A phenylalanine, the second of two side by side in a loop, is the landmark of this site on a galactose-binding like protein from Calocera. The site is mostly loops, mixing aromatic rings with aspartates and small polar residues. The binder is a 93-residue helical minibinder that meets it with helices 1 and 2. All structures and outcomes here are computed, plausible but unconfirmed by experiment.

Target: MTSLLDTSSPVIKASSTLDRASHRKNIIDRNTDTCWASANGSPQWVSFTLPKPALLKSVSLTFQGGFVATEVIISTSATSSNSKPVATIYPQDNNFRQTFKIEGDDVRIEGAVRLEFPKSSDFFGRVVLYDLDLLGDWVGDNGDATES

Starting binder: QKESEENKEILEKFWEKFRRIRKEFRDLNEKAKEDKDGKEIKREYKRLQFAFQILQEHFLKFKDSNGGNNSKLHELAEKFKEFREKLEIKVKQ

Predicted complex (target, then binder):
Amino acid sequence: MTSLLDTSSPVIKASSTLDRASHRKNIIDRNTDTCWASANGSPQWVSFTLPKPALLKSVSLTFQGGFVATEVIISTSATSSNSKPVATIYPQDNNFRQTFKIEGDDVRIEGAVRLEFPKSSDFFGRVVLYDLDLLGDWVGDNGDATES
Amino acid sequence: QKESEENKEILEKFWEKFRRIRKEFRDLNEKAKEDKDGKEIKREYKRLQFAFQILQEHFLKFKDSNGGNNSKLHELAEKFKEFREKLEIKVKQ
């Protein structure tokens, strides 16, 4: 099991950004002093373009308490027009790193992987995210029988 | 009036967030008395400072958009200024 984001350096997109200091690349820079902050409003989202298919095993997120996406819908799209939800997780409104095991056998993700934030613990809809990671196995890279 | 009731509800949401941040500040002050790891505590103060800056900037835009003669908005703005100063001291220690 490995970081799919650290091992791929993906293209990152986000729904909005509060300012230049709080931009989307901070989500995966593994710098504890930086974050992504969205504009006000709901929904918010972030997206990562993977270079190849993977099996998603867990998701780890660190939010700023009071600006937590309390529902996260994870979807995958091999093409931009055919998005499929693969998991939903429910972070608690706190400052701690939270890790969610993805239920089911061999949950496959590929192409654009989107985390949708339909609501926030912030009344005004803002999300603040210090760190996000997708943990799993690349399909076929290690010679393992990890193929779905 | 309807606009006055909407502003009252929104003002309460700013107060709710402020009370949460103040509680986190008090908890962190207690943790700092017991904890020898100054790097971790300083990071937590910096993160709390960022959360407060977001709240304060949003509130000041709200205050500016909703008229300058509302005394309750002015009072909260002054409390934010006082708290910002307290928090800044902790971040700089």

Each step mutates the parent, the best design so far. Mutated residues are always the binder's, and the partners they contact are the target's.

The first step is Lys13→Asn + Phe14→Leu + Arg43→Gln + Arg47→Ala. On helix 1, Lys13 and Phe14 rest on target Phe123 and Phe124. On helix 2, Arg43 touches Thr32, while Arg47 hydrogen-bonds to the Thr32 backbone and lies against Tyr130. With these applied, predicted binding is greatly reduced. No reliable pose emerges, perhaps because side chains shorten on both helices at once.

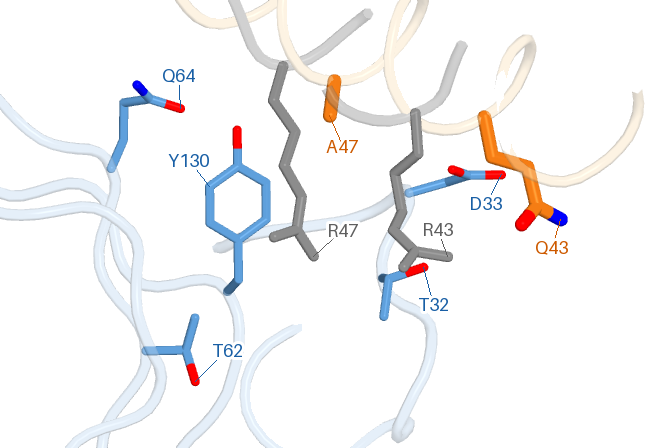
Arg47→Ala and Arg43→Gln near target Thr32, Asp33 and Tyr130, with old side chains gray, new ones orange and target residues blue. The close-ups each come from a single predicted structure, whose polar contacts are dashed; the description keeps to bonds found in a majority of the models.

Next comes Lys13→Gly + Phe14→His + Lys17→Met + Lys46→Arg. Positions 13 and 14 again face the phenylalanine pair. Lys17 bonds to the Gly66 backbone, touches Phe67 and pairs with Asp122; Lys46 has no lasting partner. In this variant, modelled recognition of the target is improved, and it becomes the parent. Gly13 only grazes the pair, His14 keeps Phe124, and Met17 lies across Gly66, Phe67 and Asp122. Arg46 forms a salt bridge with Asp33, and binder His58 gains a hydrogen bond to Arg126. The new bridge and methionine's flexible, nonpolar chain may both help, though neither is isolated.

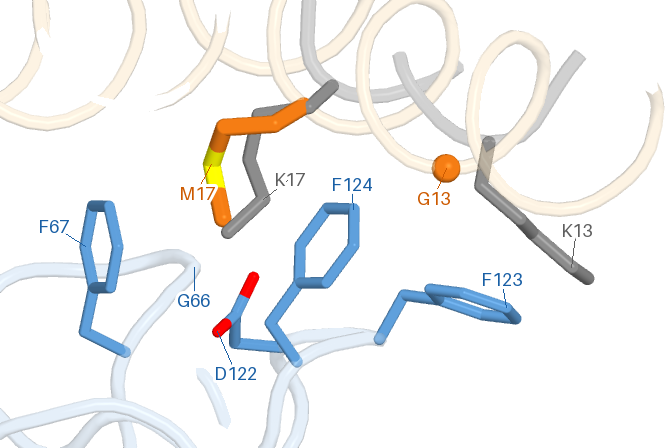
Lys17→Met and Lys13→Gly beside target Gly66, Phe67, Asp122, Phe123 and Phe124.

In Gly13→Ala + Arg20→Ile + Phe50→Asp + His58→Gly, position 13 changes along with Arg20, which covers Gly65 and Gly66 and pairs with Asp93; Phe50, which sits on Cys35 and Ala37; and His58, which bonds to Asn40 and Arg126 and touches Phe124. Were the binder to take these on, the expected result would be a large loss of binding. The model cannot place it with confidence. Removing a salt bridge and putting a carboxylate on a nonpolar patch are both plausible causes.

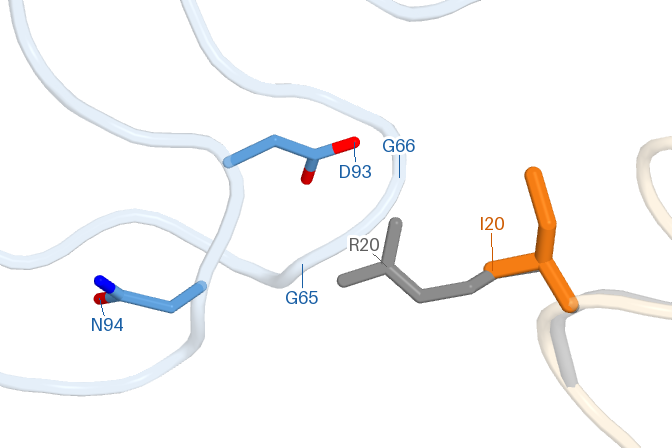
Arg20→Ile near target Gly65, Gly66 and Asp93, with the variant laid onto the parent's pose.

Of Leu28→Ile + Phe52→Leu + His58→Phe + Ile89→Glu, only His58, late in helix 2, normally engages the target. What this set produces is much weaker predicted binding. Phe58 still touches Asn40, Phe124 and Arg126 but cannot hydrogen-bond, and binder Arg43 leaves Thr32. The missing polar bonds may matter, although the other mutations, still without contacts, could disturb the binder's own fold.

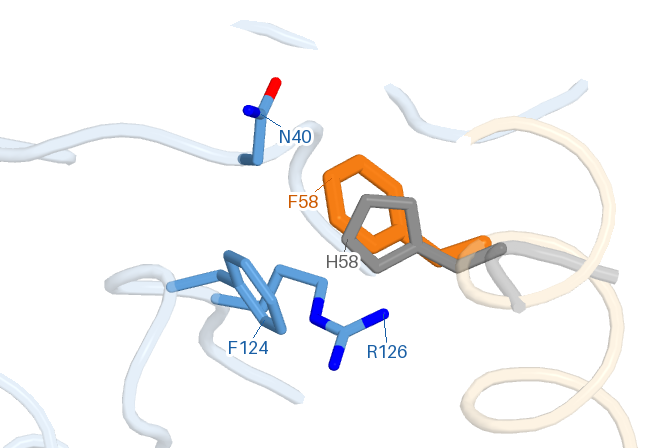
His58→Phe among target Asn40, Phe124 and Arg126.

Gly13→Ile + Arg46→Tyr + Arg47→Ile + Ala51→Tyr replaces the glycine by the phenylalanine pair, the arginines serving Asp33, Thr32 and Tyr130, and the alanine against Gln64. Computed binding is sharply reduced, with no dependable pose. Loss of the arginines' polar contacts, or crowding where small residues stood, could be responsible.

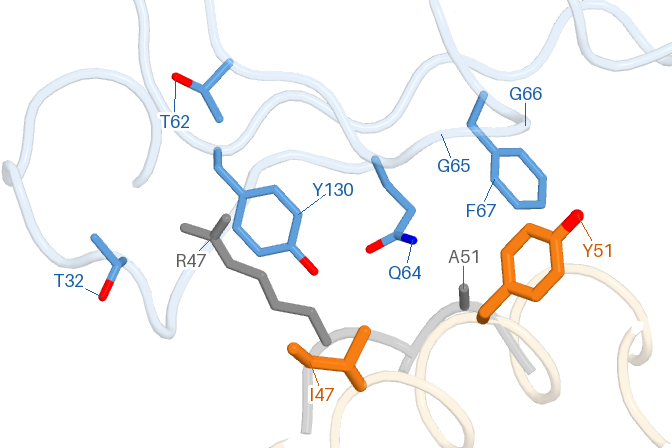
Arg47→Ile and Ala51→Tyr near target Thr32, Gln64, Phe67 and Tyr130.

The following step is Arg20→Lys + Glu24→Gln + Gln53→Lys + Leu55→Ser. Arg20 pairs with Asp93 over the target's glycines, Glu24 bonds to Gln64 and Asn95, and the other two lack steady contacts. Predicted recognition improves, and all four mutations are carried forward. Lys20 keeps the salt bridge and reaches the Ser121 backbone. Gln24 retains its partners and also lies on Gly65, bonding to its backbone. Lys53 stays free, Ser55 brushes Phe67 and Arg126, and binder Ile54 loses Arg126. A likely contributor is glutamine's amide, which can donate to a backbone carbonyl as glutamate cannot.

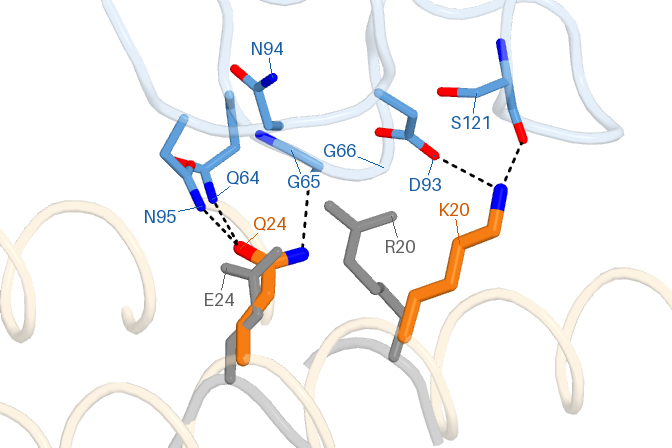
Glu24→Gln and Arg20→Lys with target Gln64, Gly65, Asp93, Asn95 and Ser121.

Glu16→Asp + Met17→Gln + Arg47→Glu + Leu48→Tyr alters light contacts with Phe123 (Glu16) and Gln64 (Leu48), plus Met17 on Phe67 and Arg47 on Thr32 and Tyr130. Adopting them would be expected to cost a great deal of binding. No trustworthy complex is obtained. Glutamate at 47 cannot donate arginine's hydrogen bond and brings negative charge toward target Asp33, which may be part of the reason.

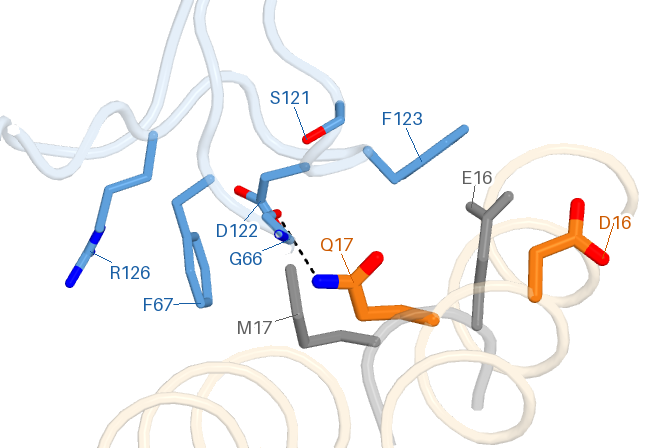
Met17→Gln and Glu16→Asp near target Phe67, Asp122 and Phe123.

Gly13→Asp + Arg19→Glu + Arg43→Thr + His58→Asn changes the glycine skimming the phenylalanines, an uninvolved arginine, the arginine on Thr32 and the histidine linking Asn40 and Arg126. The product is weaker modelled binding. Asp13 meets Phe123, Glu19 stays free, and Thr43 keeps Thr32 while bonding to Asp33. Asn58 holds only Phe124, and binder Ile10 slips off that ring, though Ile54 regains Arg126. The losses around Phe124 seem to outweigh the gains.

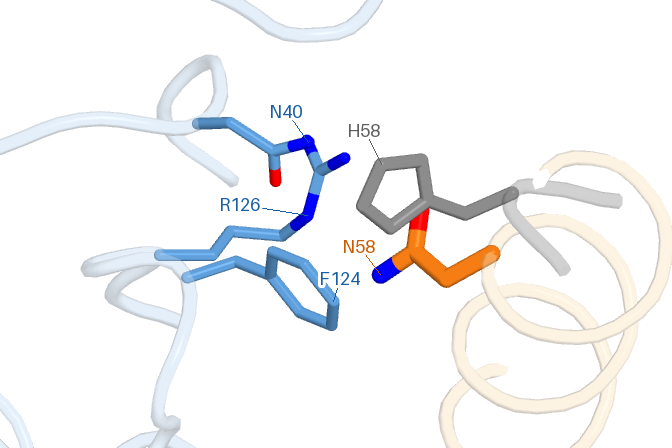
His58→Asn beside target Asn40, Phe124 and Arg126.

In Ile10→Glu + Gln24→Tyr + Leu48→Tyr + Ile54→Leu, the outgoing residues touch Phe124 (Ile10), Gln64, Gly65 and Asn95 (Gln24), Gln64 lightly (Leu48), and Leu18 and Phe67 (Ile54). With these in place, predicted binding falls steeply. Glu10 and Leu54 keep the same partners, Tyr24 bonds to Asp93 instead, and Tyr48 reaches Gln64 and Asn95. Binder Met17 and Glu44 gain contacts, while Phe50 loses Ala37. The contacts alone do not explain the drop, though a carboxylate on Phe124 is suspect.

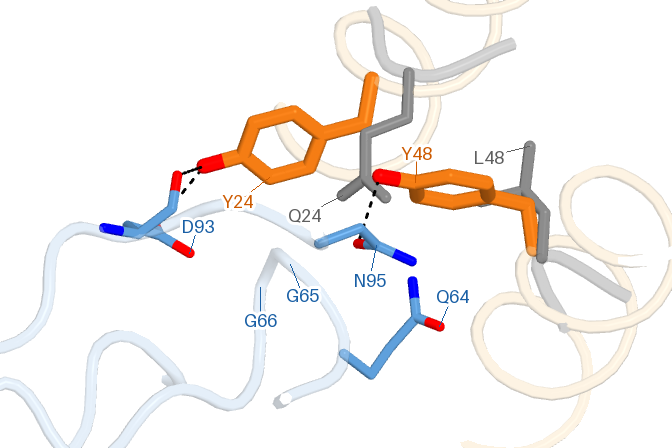
Gln24→Tyr and Leu48→Tyr by target Gln64, Gly65, Asp93 and Asn95.

Glu9→Ile + Gly13→Arg + His14→Glu + Met17→Lys runs along helix 1, where Glu9 and Gly13 skim the phenylalanine pair, His14 rests on Phe124 and Met17 on Phe67. Computed recognition is far poorer than in the parent. Positions 9, 13 and 14 lose contact, as does binder Ile10, and Lys20 releases Ser121. Lys17 touches Phe67 and pairs with Asp122, but that apparently cannot compensate for uncovering the phenylalanine pair.

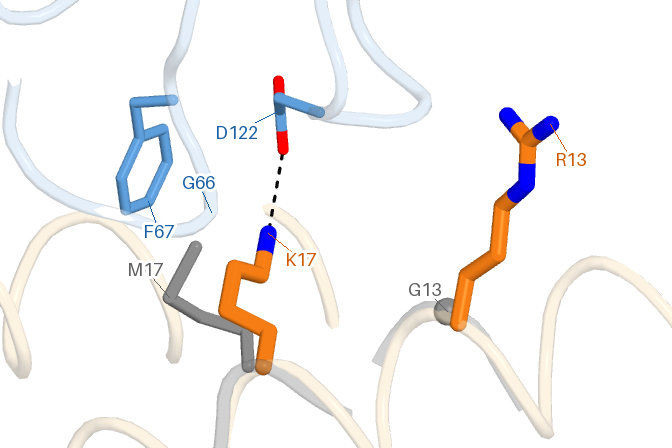
Met17→Lys and Gly13→Arg near target Gly66, Phe67 and Asp122, with the parent laid onto the new pose.

Gly13→Ala + Met17→Phe + Gln24→His + Ile54→Lys revisits the glycine, the methionine over Gly66, Phe67 and Asp122, the glutamine at the Gln64 loop, and the isoleucine on Leu18 and Phe67. The predicted result would be a heavy loss of binding. Ala13 meets both phenylalanines, Phe17 retains only Phe67, and His24 trades Gln64 and Asn95 for Asp93 and the Gly66 backbone. Lys54 leaves Phe67 and pairs with target Asp19. Binder Lys20 loses Asp93, Phe50 loses Ala37, and Ser55 takes over Arg126 from His58. Such widespread change suggests a poorer overall fit.

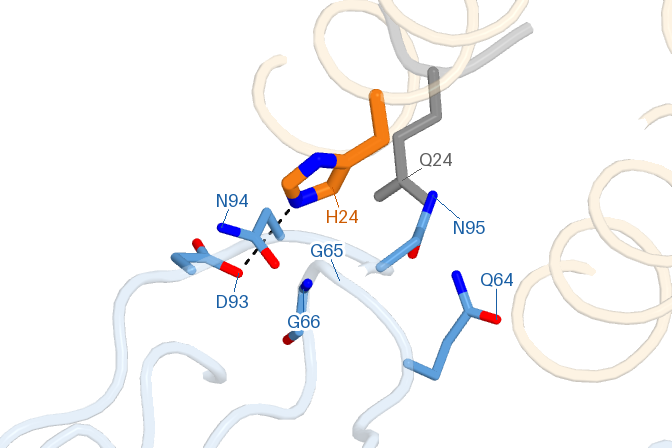
Gln24→His among target Gln64, Gly65, Gly66, Asp93 and Asn95.

His14→Leu + Met17→Lys + Lys20→Tyr + His58→Asn replaces both histidines on Phe124, the methionine on Phe67 and the lysine joining Asp93 and Ser121. It yields weaker predicted binding. Leu14 and Asn58 keep Phe124, and Lys17 bonds to Gly66 and Asp122 while touching Phe67. Tyr20 covers the target's glycines and bonds to the Asp93 backbone, but the salt bridge is gone. Asn58 reaches Asn40 but not Arg126. Those two polar losses may account for the decline.

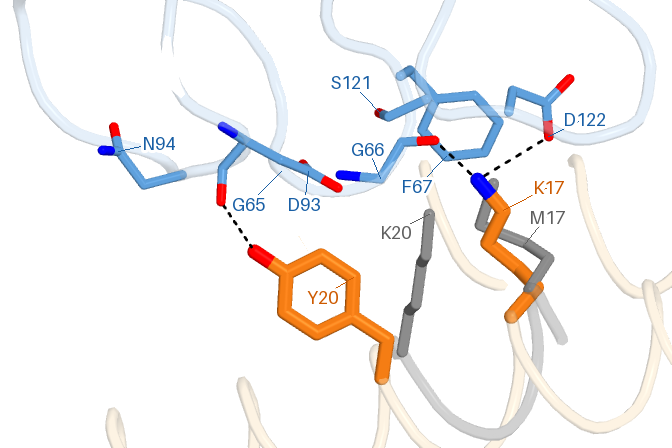
Met17→Lys and Lys20→Tyr with target Gly66, Phe67, Asp93, Ser121 and Asp122.

Gly13→Phe + His14→Ile + Arg43→His + Arg47→Trp changes two residues facing the phenylalanine pair and the two arginines at Thr32. Modelled binding is strongly reduced, and the binder finds no convincing position. Rigid rings may fit poorly where glycine and flexible arginines stood, but there are no contacts to confirm this.

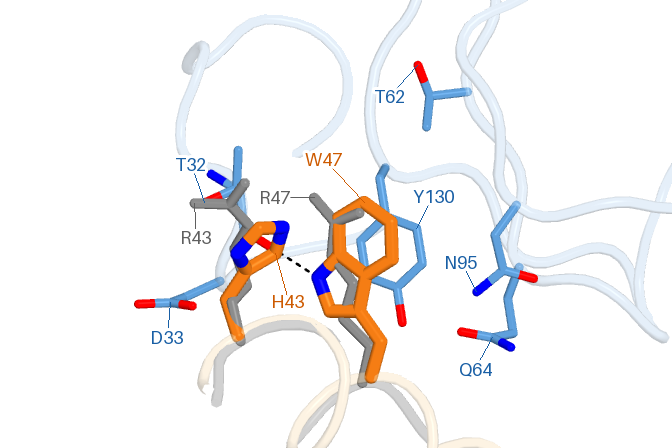
Arg47→Trp and Arg43→His near target Thr32, Asp33 and Tyr130.

In Glu9→Gln + Gln24→Ser + Arg47→Tyr + His58→Gln, a faint contact with Phe123 changes together with the hydrogen bonders to the Gln64 loop, Thr32 and Arg126. Predicted recognition is much poorer than the parent's. Gln9 behaves as before, and Tyr47 preserves arginine's contacts and adds Asn95. Ser24, however, touches nothing steadily, and Gln58 misses Arg126, which bonds to the binder's Ile54 backbone instead. Binder Lys20, Arg43 and Phe50 also lose contacts. Serine is probably too short to hold the loop.

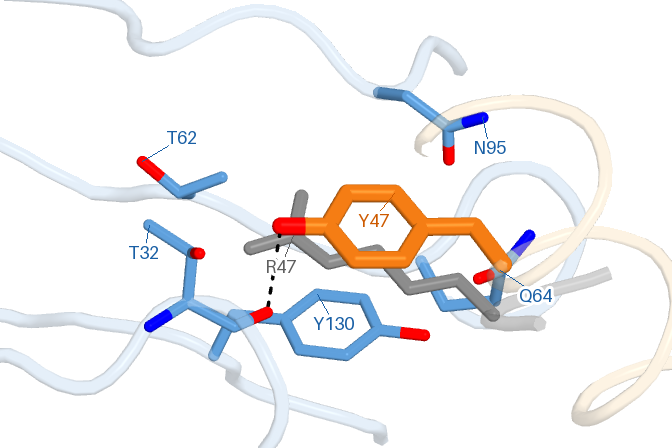
Arg47→Tyr beside target Thr32, Asn95 and Tyr130.

Met17→Arg + Lys20→Arg + Arg43→Lys + Arg47→Lys exchanges the methionine on Phe67 and the basic residues at Asp93, Thr32 and Tyr130. The expected result would be a loss of binding. Arg20 matches lysine's contacts. Arg17 gains Asn40, Phe124 and a bridge to Asp122, but sits near the like charge of target Arg126, which binder His58 releases. Lys43 barely reaches the target, Lys47 keeps only Tyr130, and binder Arg46 loses Asp33. Repulsion and a looser hold around Thr32 are both likely costs.

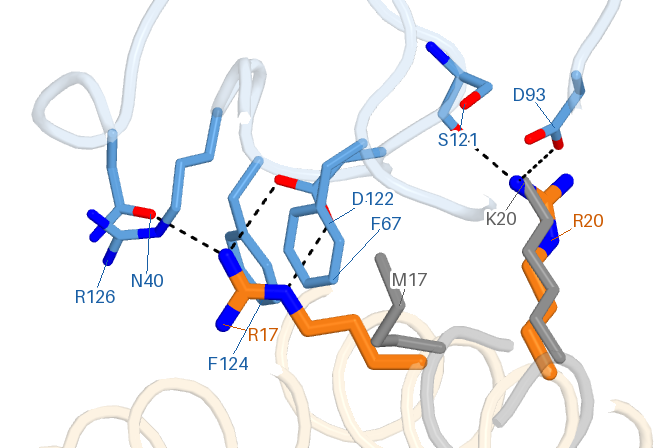
Met17→Arg and Lys20→Arg among target Phe67, Asp93, Asp122 and Arg126.

The best design overall comes from the sixth step, and its interface is modelled with confidence. It differs from the start by Lys13→Gly + Phe14→His + Lys17→Met + Arg20→Lys + Glu24→Gln + Lys46→Arg + Gln53→Lys + Leu55→Ser.

Final binder: QKESEENKEILEGHWEMFRKIRKQFRDLNEKAKEDKDGKEIKREYRRLQFAFKISQEHFLKFKDSNGGNNSKLHELAEKFKEFREKLEIKVKQ

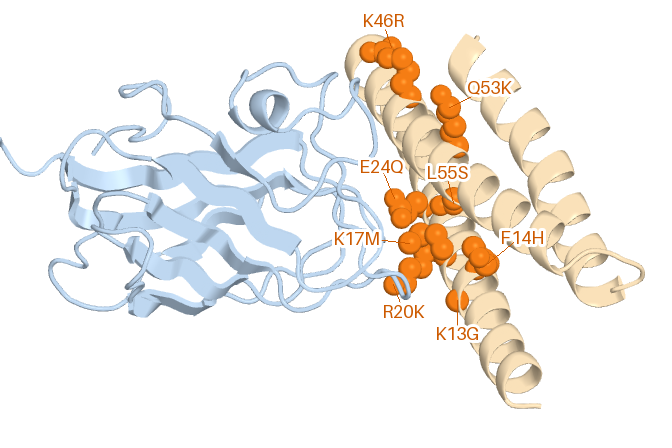
The final complex, with the target pale blue, the binder pale orange and side chains that differ from the start as orange spheres.

Since mutations always come in groups, each positional preference is an inference. The predictions favor covering the target's nonpolar patches with uncharged side chains: binder Ile10 and His14 on Phe124, Met17 on Phe67, Phe50 on Cys35 and Ala37, and Ile54 on Leu18 and Phe67, with small residues at 13 and 51. Around these they favor a positive charge at 20 for Asp93, an amide at 24 for Gln64, Gly65 and Asn95, arginines at 43, 46 and 47 for Thr32, Asp33 and Tyr130, and histidine at 58 for Asn40 and Arg126. They argue against replacing Arg47 or His58, placing carboxylates on nonpolar patches, bringing positive charge near target Arg126, and crowding positions 13, 24 and 51 with bulky rings.